# Designing a minibinder against a bacterial pyrophosphokinase

The target was 2-amino-4-hydroxy-6-hydroxymethyldihydropteridine pyrophosphokinase from Oceanospirillaceae.

Target sequence: MHNFCTTFRQGIHMNHYLLGLGSNINPEENLPRARAALAGITDVITISPVVDTPAVGDSFNYPFQNQLMLVCSPLESTELKQQLLDIEEKLGREPKCEARKFKDRTIDIDILGEAQSREDCIQFPLDESYYLSAREQWQLSNPAASSSLTSG

Starting binder sequence: NEEEEEEEEWLKRFLERLFQIAERALRRGNFDKFFALAFLILRTLINNREKFSEETFRELMERLFELIASA

Structure prediction before any mutation:
Amino acid sequence: MHNFCTTFRQGIHMNHYLLGLGSNINPEENLPRARAALAGITDVITISPVVDTPAVGDSFNYPFQNQLMLVCSPLESTELKQQLLDIEEKLGREPKCEARKFKDRTIDIDILGEAQSREDCIQFPLDESYYLSAREQWQLSNPAASSSLTSG
Amino acid sequence: NEEEEEEEEWLKRFLERLFQIAERALRRGNFDKFFALAFLILRTLINNREKFSEETFRELMERLFELIASA
Repeated sequence: MHNFCTTFRQGIHMNHYLLGLGSNINPEENLPRARAALAGITDVITISPVVDTPAVGDSFNYPFQNQLMLVCSPLESTELKQQLLDIEEKLGREPKCEARKFKDRTIDIDILGEAQSREDCIQFPLDESYYLSAREQWQLSNPAASSSLTSG
Repeated sequence: NEEEEEEEEWLKRFLERLFQIAERALRRGNFDKFFALAFLILRTLINNREKFSEETFRELMERLFELIASA
């Protein structure tokens, strides 16, 4: 499995997505499963550390683990969304239904936006505290001033 | 067993969606997207070779190469 000729690189279009992952049912098992499934259908560029966050509101019985990921894919966001729904269904084994508002989540994968690099992810406007917490830990895992270093 | 059959069916659904997207890209003349998707399909088949029956793997590989040849 070797690189294609650099000539083909010029014509290949790849979109870069910032993804948000969450789980409050066996997250130590289900987040790695989600990452493995994503690595099968995207190129994973970098991931944040996992963070523990409290459940928000009355709809969830257990605290969450959350994680951010930067991936790239030839899929447009709507096309990628369909693949993410398949992953959620497979890993959760639960159909999407109204009970989702009231039930805990085996895995939830959101497209948060398009971001070209880790630095763009750090600056991406995020609304939810659990994603902000994951981003903070992301910055700490690579504390170099320029942020040009990768954690490793 | 049931877990292996479910994994294969899940992968077949994923690949079917990728094939449909690739076919649309080809019909629209978007060759950059088409070849990126063809590569993704190939990589998915190879990385998950052990999850497919020999017959299914061969059929999907043949479908992929026929699609590439039609480009």

All structures and binding changes here came from a model's predictions for each variant, and none was measured.

## The nonpolar center and its charged rim

Trial 1 introduced Leu18→Glu + Ile21→Ala + Leu37→Arg, and the predicted interface was far worse than that of the parent, the best design so far. Binder Ile21 had rested against target Leu75 and Glu79, and binder Leu37 against target Pro74 and Leu75. The variant could not be placed reliably, perhaps because it trimmed this nonpolar patch and brought charges into or near it.

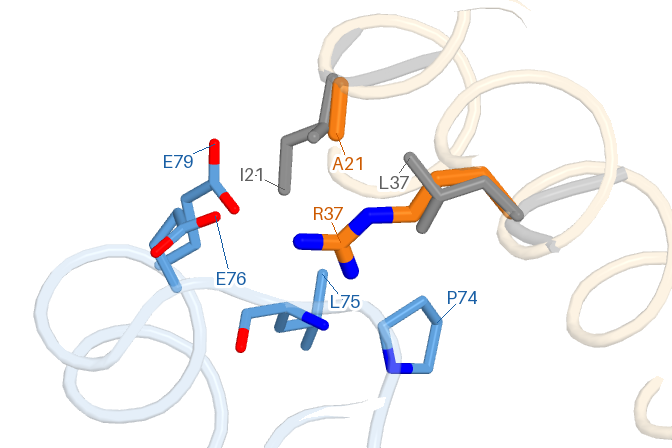
Leu37→Arg and Ile21→Ala are overlaid on the parent's pose near target Pro74, Leu75 and Glu79, with old side chains gray, new ones orange and target residues blue. Each close-up shows one of several predicted models, with close polar atoms joined by dashes; only those that persist from model to model count as bonds in the text.

In trial 2, Arg17→Asn + Ile21→Ala + Arg43→His was predicted to bind far worse than the parent. Binder Arg17 and Arg43 had formed salt bridges with target Asp86 and Asp43, respectively. Their shorter, largely uncharged replacements were unlikely to do the same, although no dependable complex emerged to show it.

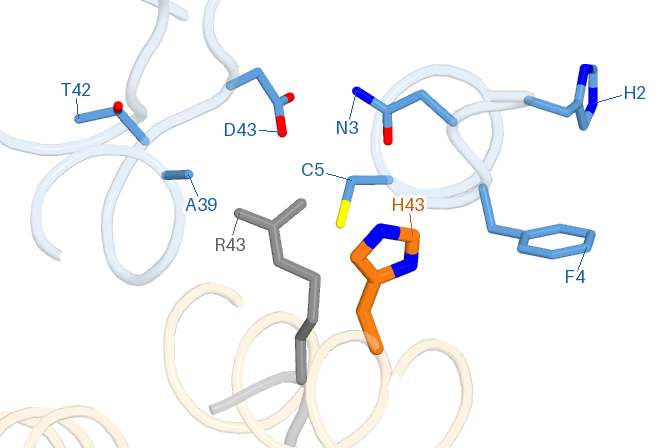
Arg43→His is shown with target Ala39, Thr42 and Asp43.

The Asp32→Leu + Lys33→Asn mutant of trial 3 was expected to bind much less avidly than the parent. Binder Asp32 had only grazed the target loop around Ile12, whereas Lys33 had paired with target Glu79. Losing that charge pair was a plausible cause, but the variant's position was too uncertain to tell.

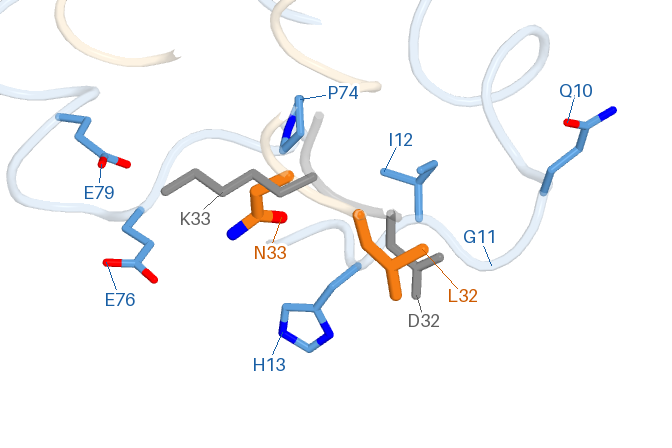
Asp32→Leu and Lys33→Asn appear with target Ile12, His13, Glu76 and Glu79.

After Phe14→Met + Leu37→Arg + Thr44→Met in trial 4, the binder was modelled as binding far more loosely, with no well-defined placement. Binder Phe14 had lain against target Ile41 and Gln83. As in trial 1, arginine replaced the leucine facing target Pro74 and Leu75, which suggested that a charge suited this surface poorly. The starting design remained the parent.

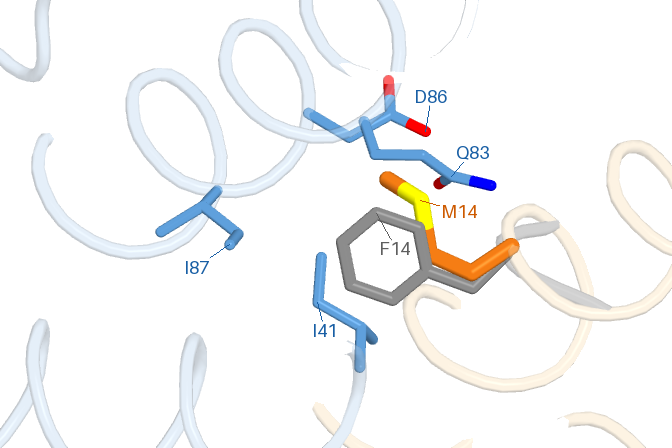
Phe14→Met is overlaid on the parent's pose beside target Ile41, Gln83 and Ile87.

Trial 5 made Trp10→Phe + Asp32→Gly, and the computed interface was far better than the parent's. Binder Trp10 had touched target Ile87 and Lys90 and hydrogen-bonded to the backbone of Asp86. Phe10 gave up that bond but packed against all three residues and target Ile41, so the smaller ring may have fitted better. Binder Gly32, like the aspartate, made little contact.

Elsewhere, binder Lys33 gained a salt bridge to target Glu76, while binder Ile21 and Leu37 lost contact with target Leu75, and binder Phe39 with target Phe4. Neither edit could be credited alone, and both were carried into the new parent.

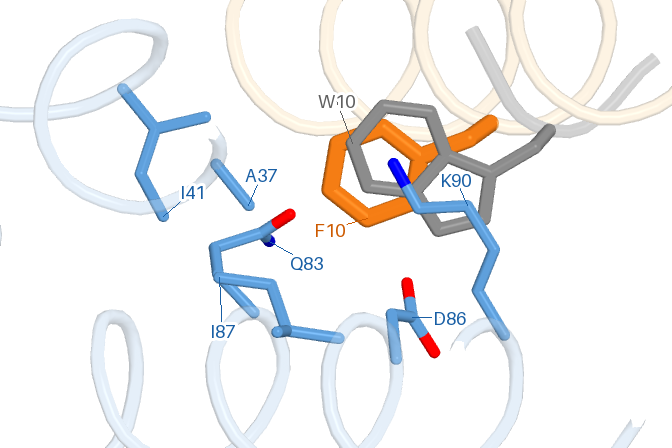
Trp10→Phe is shown among target Ile41, Asp86, Ile87 and Lys90.

## Around target Pro74, Glu79 and Asp43

In trial 6, Ile21→Ala + Lys33→Arg + Asn47→Arg was predicted to bind worse than this parent. Binder Arg33 kept the salt bridge to target Glu79 and hydrogen-bonded to the backbone of Pro74, but only leaned on Glu76 and no longer met His13. Binder position 47 made no lasting contact either way. Ala21 scarcely reached target Glu79, so the loss of isoleucine's packing may have contributed.

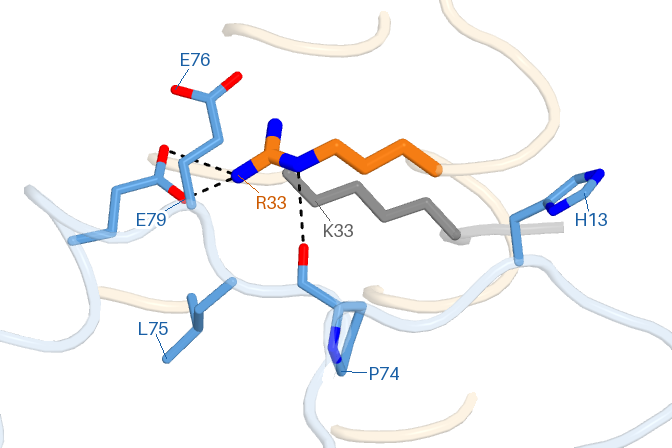
Lys33→Arg appears with target His13, Pro74, Glu76 and Glu79.

Trial 7's mutant, Phe39→Asn + Leu40→Gln, was expected to hold the target far less avidly than the parent. Binder Leu40 had sat against target Pro74, while Phe39 had no consistent partner. Making both polar might have weakened the interface or the binder's own fold, and there was no trustworthy complex to distinguish the two.

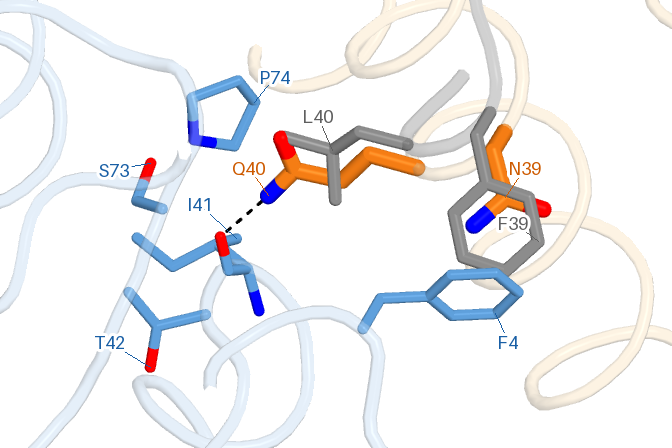
Phe39→Asn and Leu40→Gln are drawn with target Phe4, Ile41 and Pro74.

With Ile21→Ala + Thr44→Val in trial 8, predicted binding became much looser. Alanine again gave up the packing against target Glu79, while valine, like threonine, only brushed target Gly40. New contacts from binder Arg17 to target Gln82 and Gln83, and from binder Arg24 to target Glu79, did not compensate. The repeated losses with Ala21 pointed to a need for bulk there.

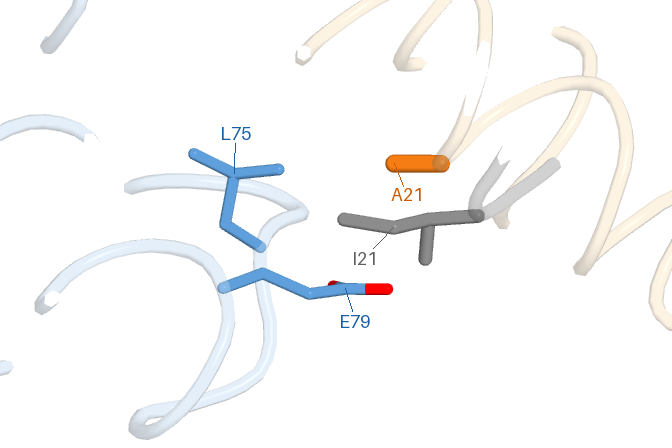
Ile21→Ala is shown opposite target Leu75 and Glu79.

For Gly32→Glu + Arg43→Lys in trial 9, the modelled interface was about equal to the parent's, and the parent was retained. Binder Lys43 preserved the salt bridge with target Asp43, and Glu32 hardly touched the target loop. This tolerance of an acid at position 32 hinted that Phe10 had mattered more than Gly32 in trial 5.

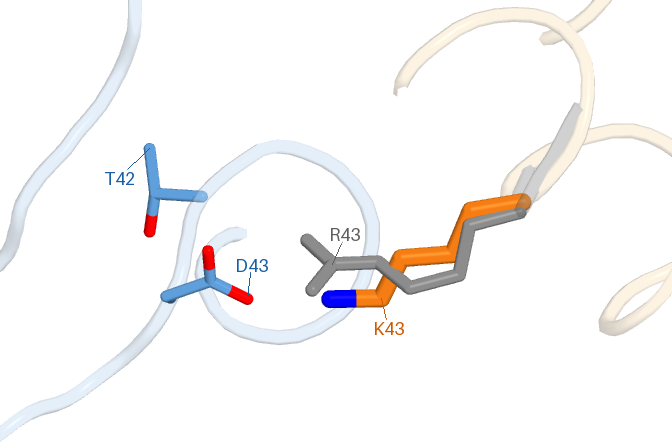
Arg43→Lys appears beside target Thr42 and Asp43.

## The surface around target Ile41 and Gln83

In trial 10, Phe14→Ala + Ala36→Arg + Arg43→Ala was computed to bind far worse than the parent. The edits removed a ring that had covered target Ile41 and Gln83, put a long charged side chain where alanine had met target Pro74, and took away the partner of target Asp43. Any of these could have explained why no convincing complex was found.

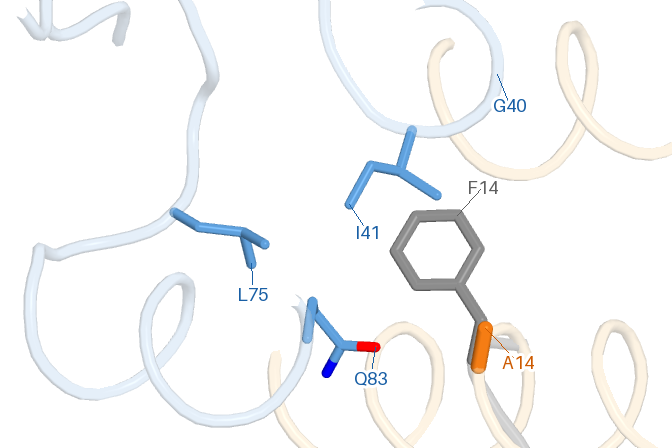
Phe14→Ala is overlaid on the parent's pose near target Ile41, Leu75 and Gln83.

The Phe14→Gln + Leu40→Gln mutant of trial 11 was expected to bind far less avidly than the parent. Binder Gln14 still touched target Ile41 but not Gln83. Binder Gln40 left target Pro74 and hydrogen-bonded to the backbone of target Ala39 and Gly40. The whole binder shifted, and its Lys33 lost target His13 and Glu76. The new hydrogen bonds apparently did not repay the disruption.

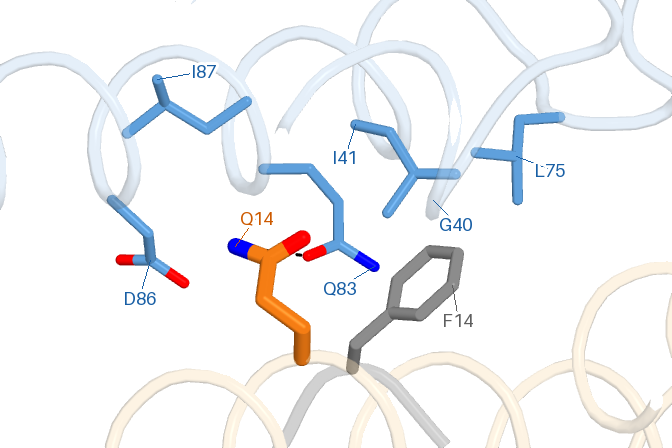
Phe14→Gln is drawn with target Gly40, Ile41 and Gln83.

After Leu18→Val + Thr44→His in trial 12, the binder was predicted to attach much more loosely. Binder Leu18 had reached target Leu75, which the shorter valine did not. His44 gained a hydrogen bond to the backbone of target Gly40, but binder Lys33 again lost target His13 and Glu76. Once more, a new bond at this edge came with losses elsewhere.

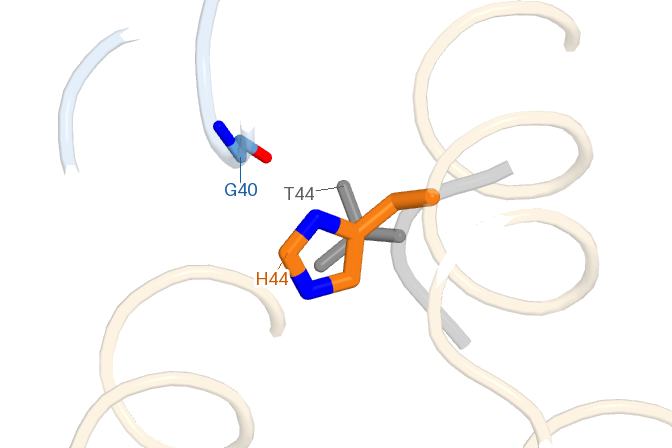
Thr44→His is shown next to target Gly40.

Trial 13 combined Glu3→Asp + Phe14→Asn, and the computed interface was worse than the parent's. Binder Glu3 had lain near the like-charged target Glu94, whereas Asp3 touched target Lys96. Asn14 hydrogen-bonded to target Gln83 but no longer covered Ile41, and binder Arg13 lost its salt bridge to target Asp86. These losses may have outweighed gains such as a bridge from binder Arg24 to target Glu79.

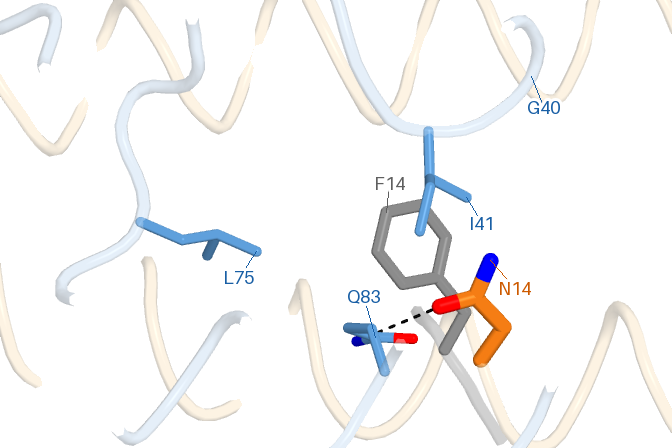
Phe14→Asn appears with target Ile41, Leu75 and Gln83.

## The target's Asp86 helix and neighboring loops

Relative to the parent, Glu6→Asp + Phe10→Trp + Phe31→Tyr in trial 14 was predicted to bind far worse. Binder Asp6 gained a salt bridge to target Arg93, and Tyr31 had no stable contact. Trp10 regained its backbone hydrogen bond to target Asp86 but lost Ile41, while binder Lys33 parted from target His13 and Glu76. This supported a preference for phenylalanine at position 10 without isolating it.

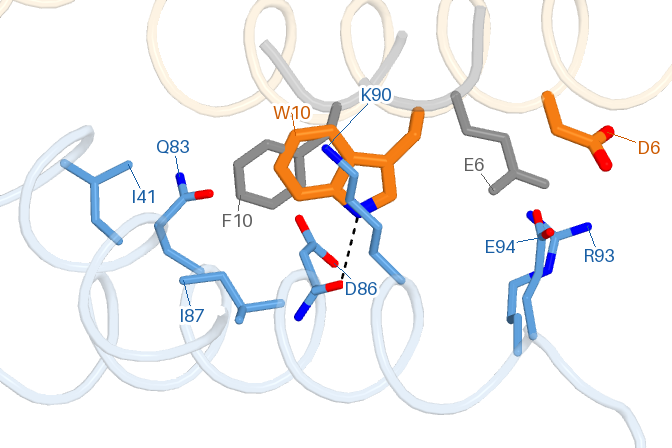
Phe10→Trp and Glu6→Asp are shown with target Asp86, Ile87, Lys90 and Arg93.

Trial 15's mutant, Glu6→Asp + Phe35→Trp + Ala36→His, was expected to bind much less avidly than the parent, and its placement was unresolved. Binder Glu6 had been near target Glu94, Phe35 had lacked a regular partner, and Ala36 had fitted against target Pro74. Histidine, like arginine in trial 10, may have been too large for that space.

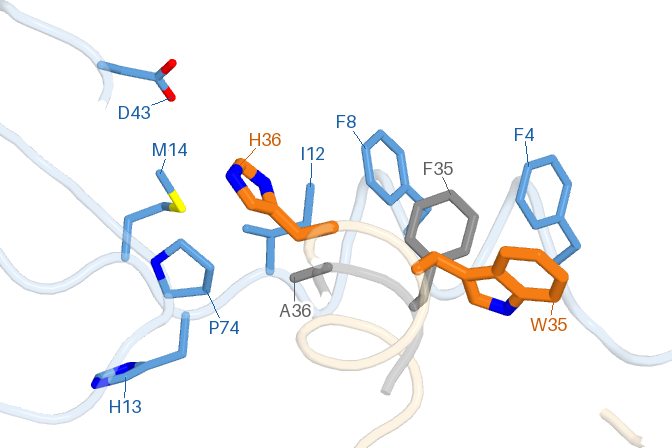
Ala36→His and Phe35→Trp appear with target Phe4, Ile12, His13 and Pro74.

After Phe14→Gln + Lys33→Arg + Thr44→Val in trial 16, the binder was predicted to bind more tightly, and it became the parent. Binder Gln14 both packed against target Ile41 and hydrogen-bonded to Gln83, where the shorter asparagine had managed only the bond. Arg33 kept the bridge to target Glu79, exchanged the Glu76 bridge for packing and bonded to the backbone of Pro74. Val44 lightly touched target Gly40 and Ile41, and binder Arg17 gained contact with target Gln82.

Each of these edits had appeared in a rejected variant, alongside Leu40→Gln or Ile21→Ala. Those companions may have caused the earlier losses, or the three edits may have worked only in combination.

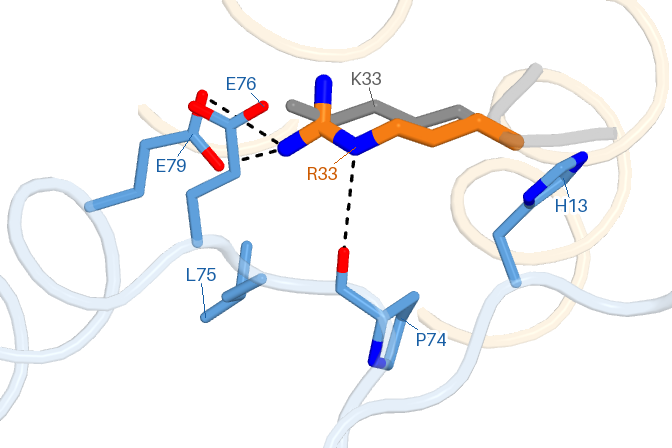
Lys33→Arg is drawn beside target Pro74, Glu76 and Glu79.

For Arg13→Lys + Arg17→Asn + Leu45→Ile in trial 17, the predicted interface roughly matched the new parent's, and the edits were not kept. Binder Lys13 retained the bridge to target Asp86 but not to Glu89. Asn17 gave up arginine's bridge to target Asp86 and its packing on Gln82, and binder Gln14 lost its hydrogen bond. Binder position 45 stayed out of contact. The contacts did not explain why these losses cost so little.

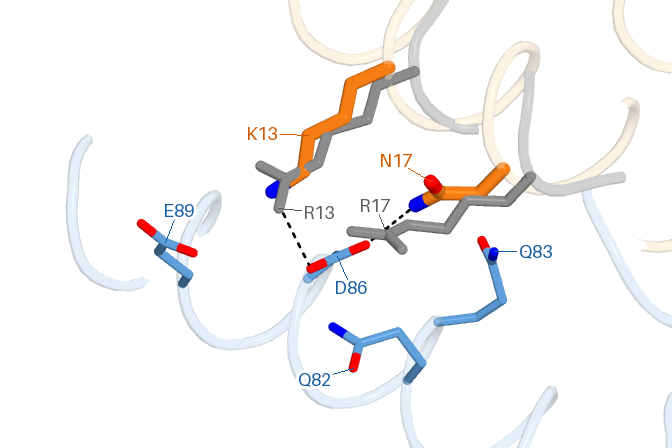
Arg13→Lys and Arg17→Asn are shown with target Gln82, Gln83, Asp86 and Glu89.

In trial 18, Glu7→Asp + Phe10→Lys + Arg43→Ile was modelled as binding far worse than the parent, with no reliable arrangement on the target. Binder Glu7 had paired with target Lys90, and binder Arg43 with target Asp43 and the backbone of Thr42. Isoleucine's side chain could make neither of arginine's bonds, and lysine at position 10 probably suited neither the nonpolar Ile87 nor the positive Lys90 of the target.

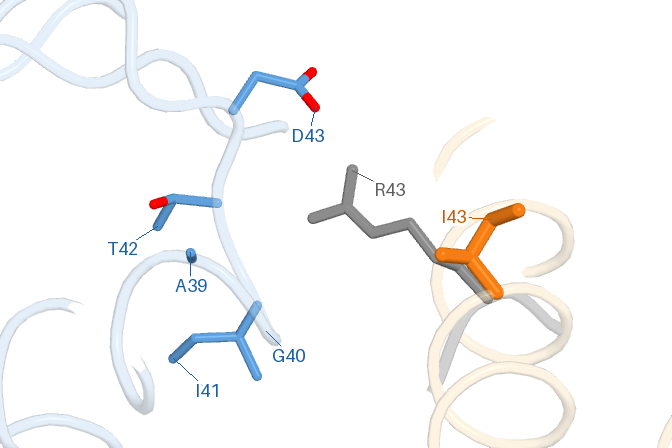
Arg43→Ile is overlaid on the parent's pose near target Thr42 and Asp43.

The Phe10→His + Arg24→Tyr + Phe31→Leu mutant of trial 19 was expected to bind far less avidly than the parent. Binder His10 touched target Lys90 but no longer Asp86 or Ile87, and binder Gln14 lost its bond to target Gln83. Binder positions 24 and 31 had no persistent contacts before or after, making the smaller, more polar ring at position 10 the likeliest cause.

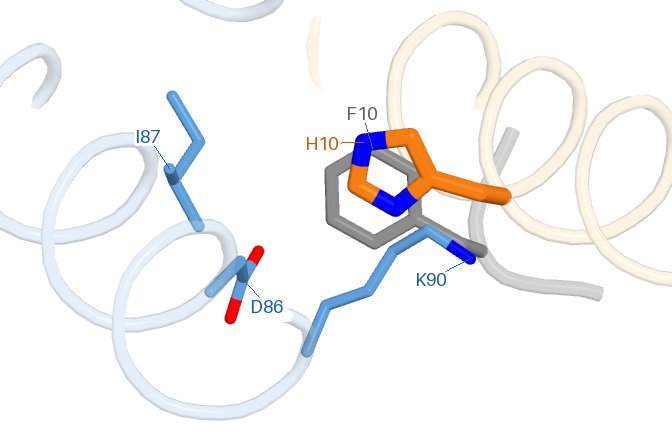
Phe10→His appears with target Asp86, Ile87 and Lys90.

## The interface as a whole

The best design was that of trial 16, which carried Trp10→Phe + Phe14→Gln + Asp32→Gly + Lys33→Arg + Thr44→Val. Its interface was modelled with confidence, and it was predicted to bind far better than the starting design.

Final binder sequence: NEEEEEEEEFLKRQLERLFQIAERALRRGNFGRFFALAFLILRVLINNREKFSEETFRELMERLFELIASA

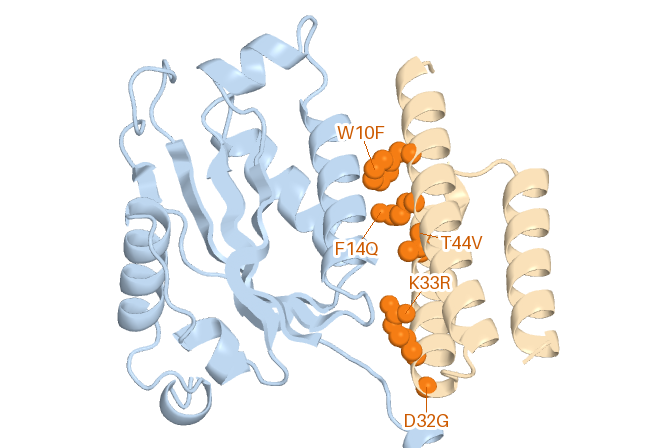
The final complex is shown with the target pale blue, the binder pale orange and the side chains that differ from the start as orange spheres.

On the binder's first helix, the predictions favored phenylalanine at position 10, against target Asp86, Ile87 and Lys90, over tryptophan, histidine or lysine. Position 14 did best with a side chain reaching both target Ile41 and Gln83, either phenylalanine or, together with Arg33 and Val44, glutamine. Binder Leu18 and Ile21 supplied nonpolar bulk against target Leu75. Binder Glu7, Arg13 and Arg17 complemented target Lys90, Glu89 and Asp86, although replacing the two arginines with lysine and asparagine was tolerated in the final design.

On the second helix, the predictions favored a small Ala36 and a nonpolar Leu37 and Leu40 over target Pro74 and Ile41. These were flanked by positive side chains at binder position 33, facing target Glu79, and position 43, facing target Asp43.

The changes to avoid were shortening binder Leu18 or Ile21, enlarging Ala36, making Leu37 or Leu40 polar, and removing the charge at position 33 or 43. Added hydrogen bonds were no assurance of better predicted binding when other contacts were lost. Because every trial combined edits, each of these preferences remained an inference.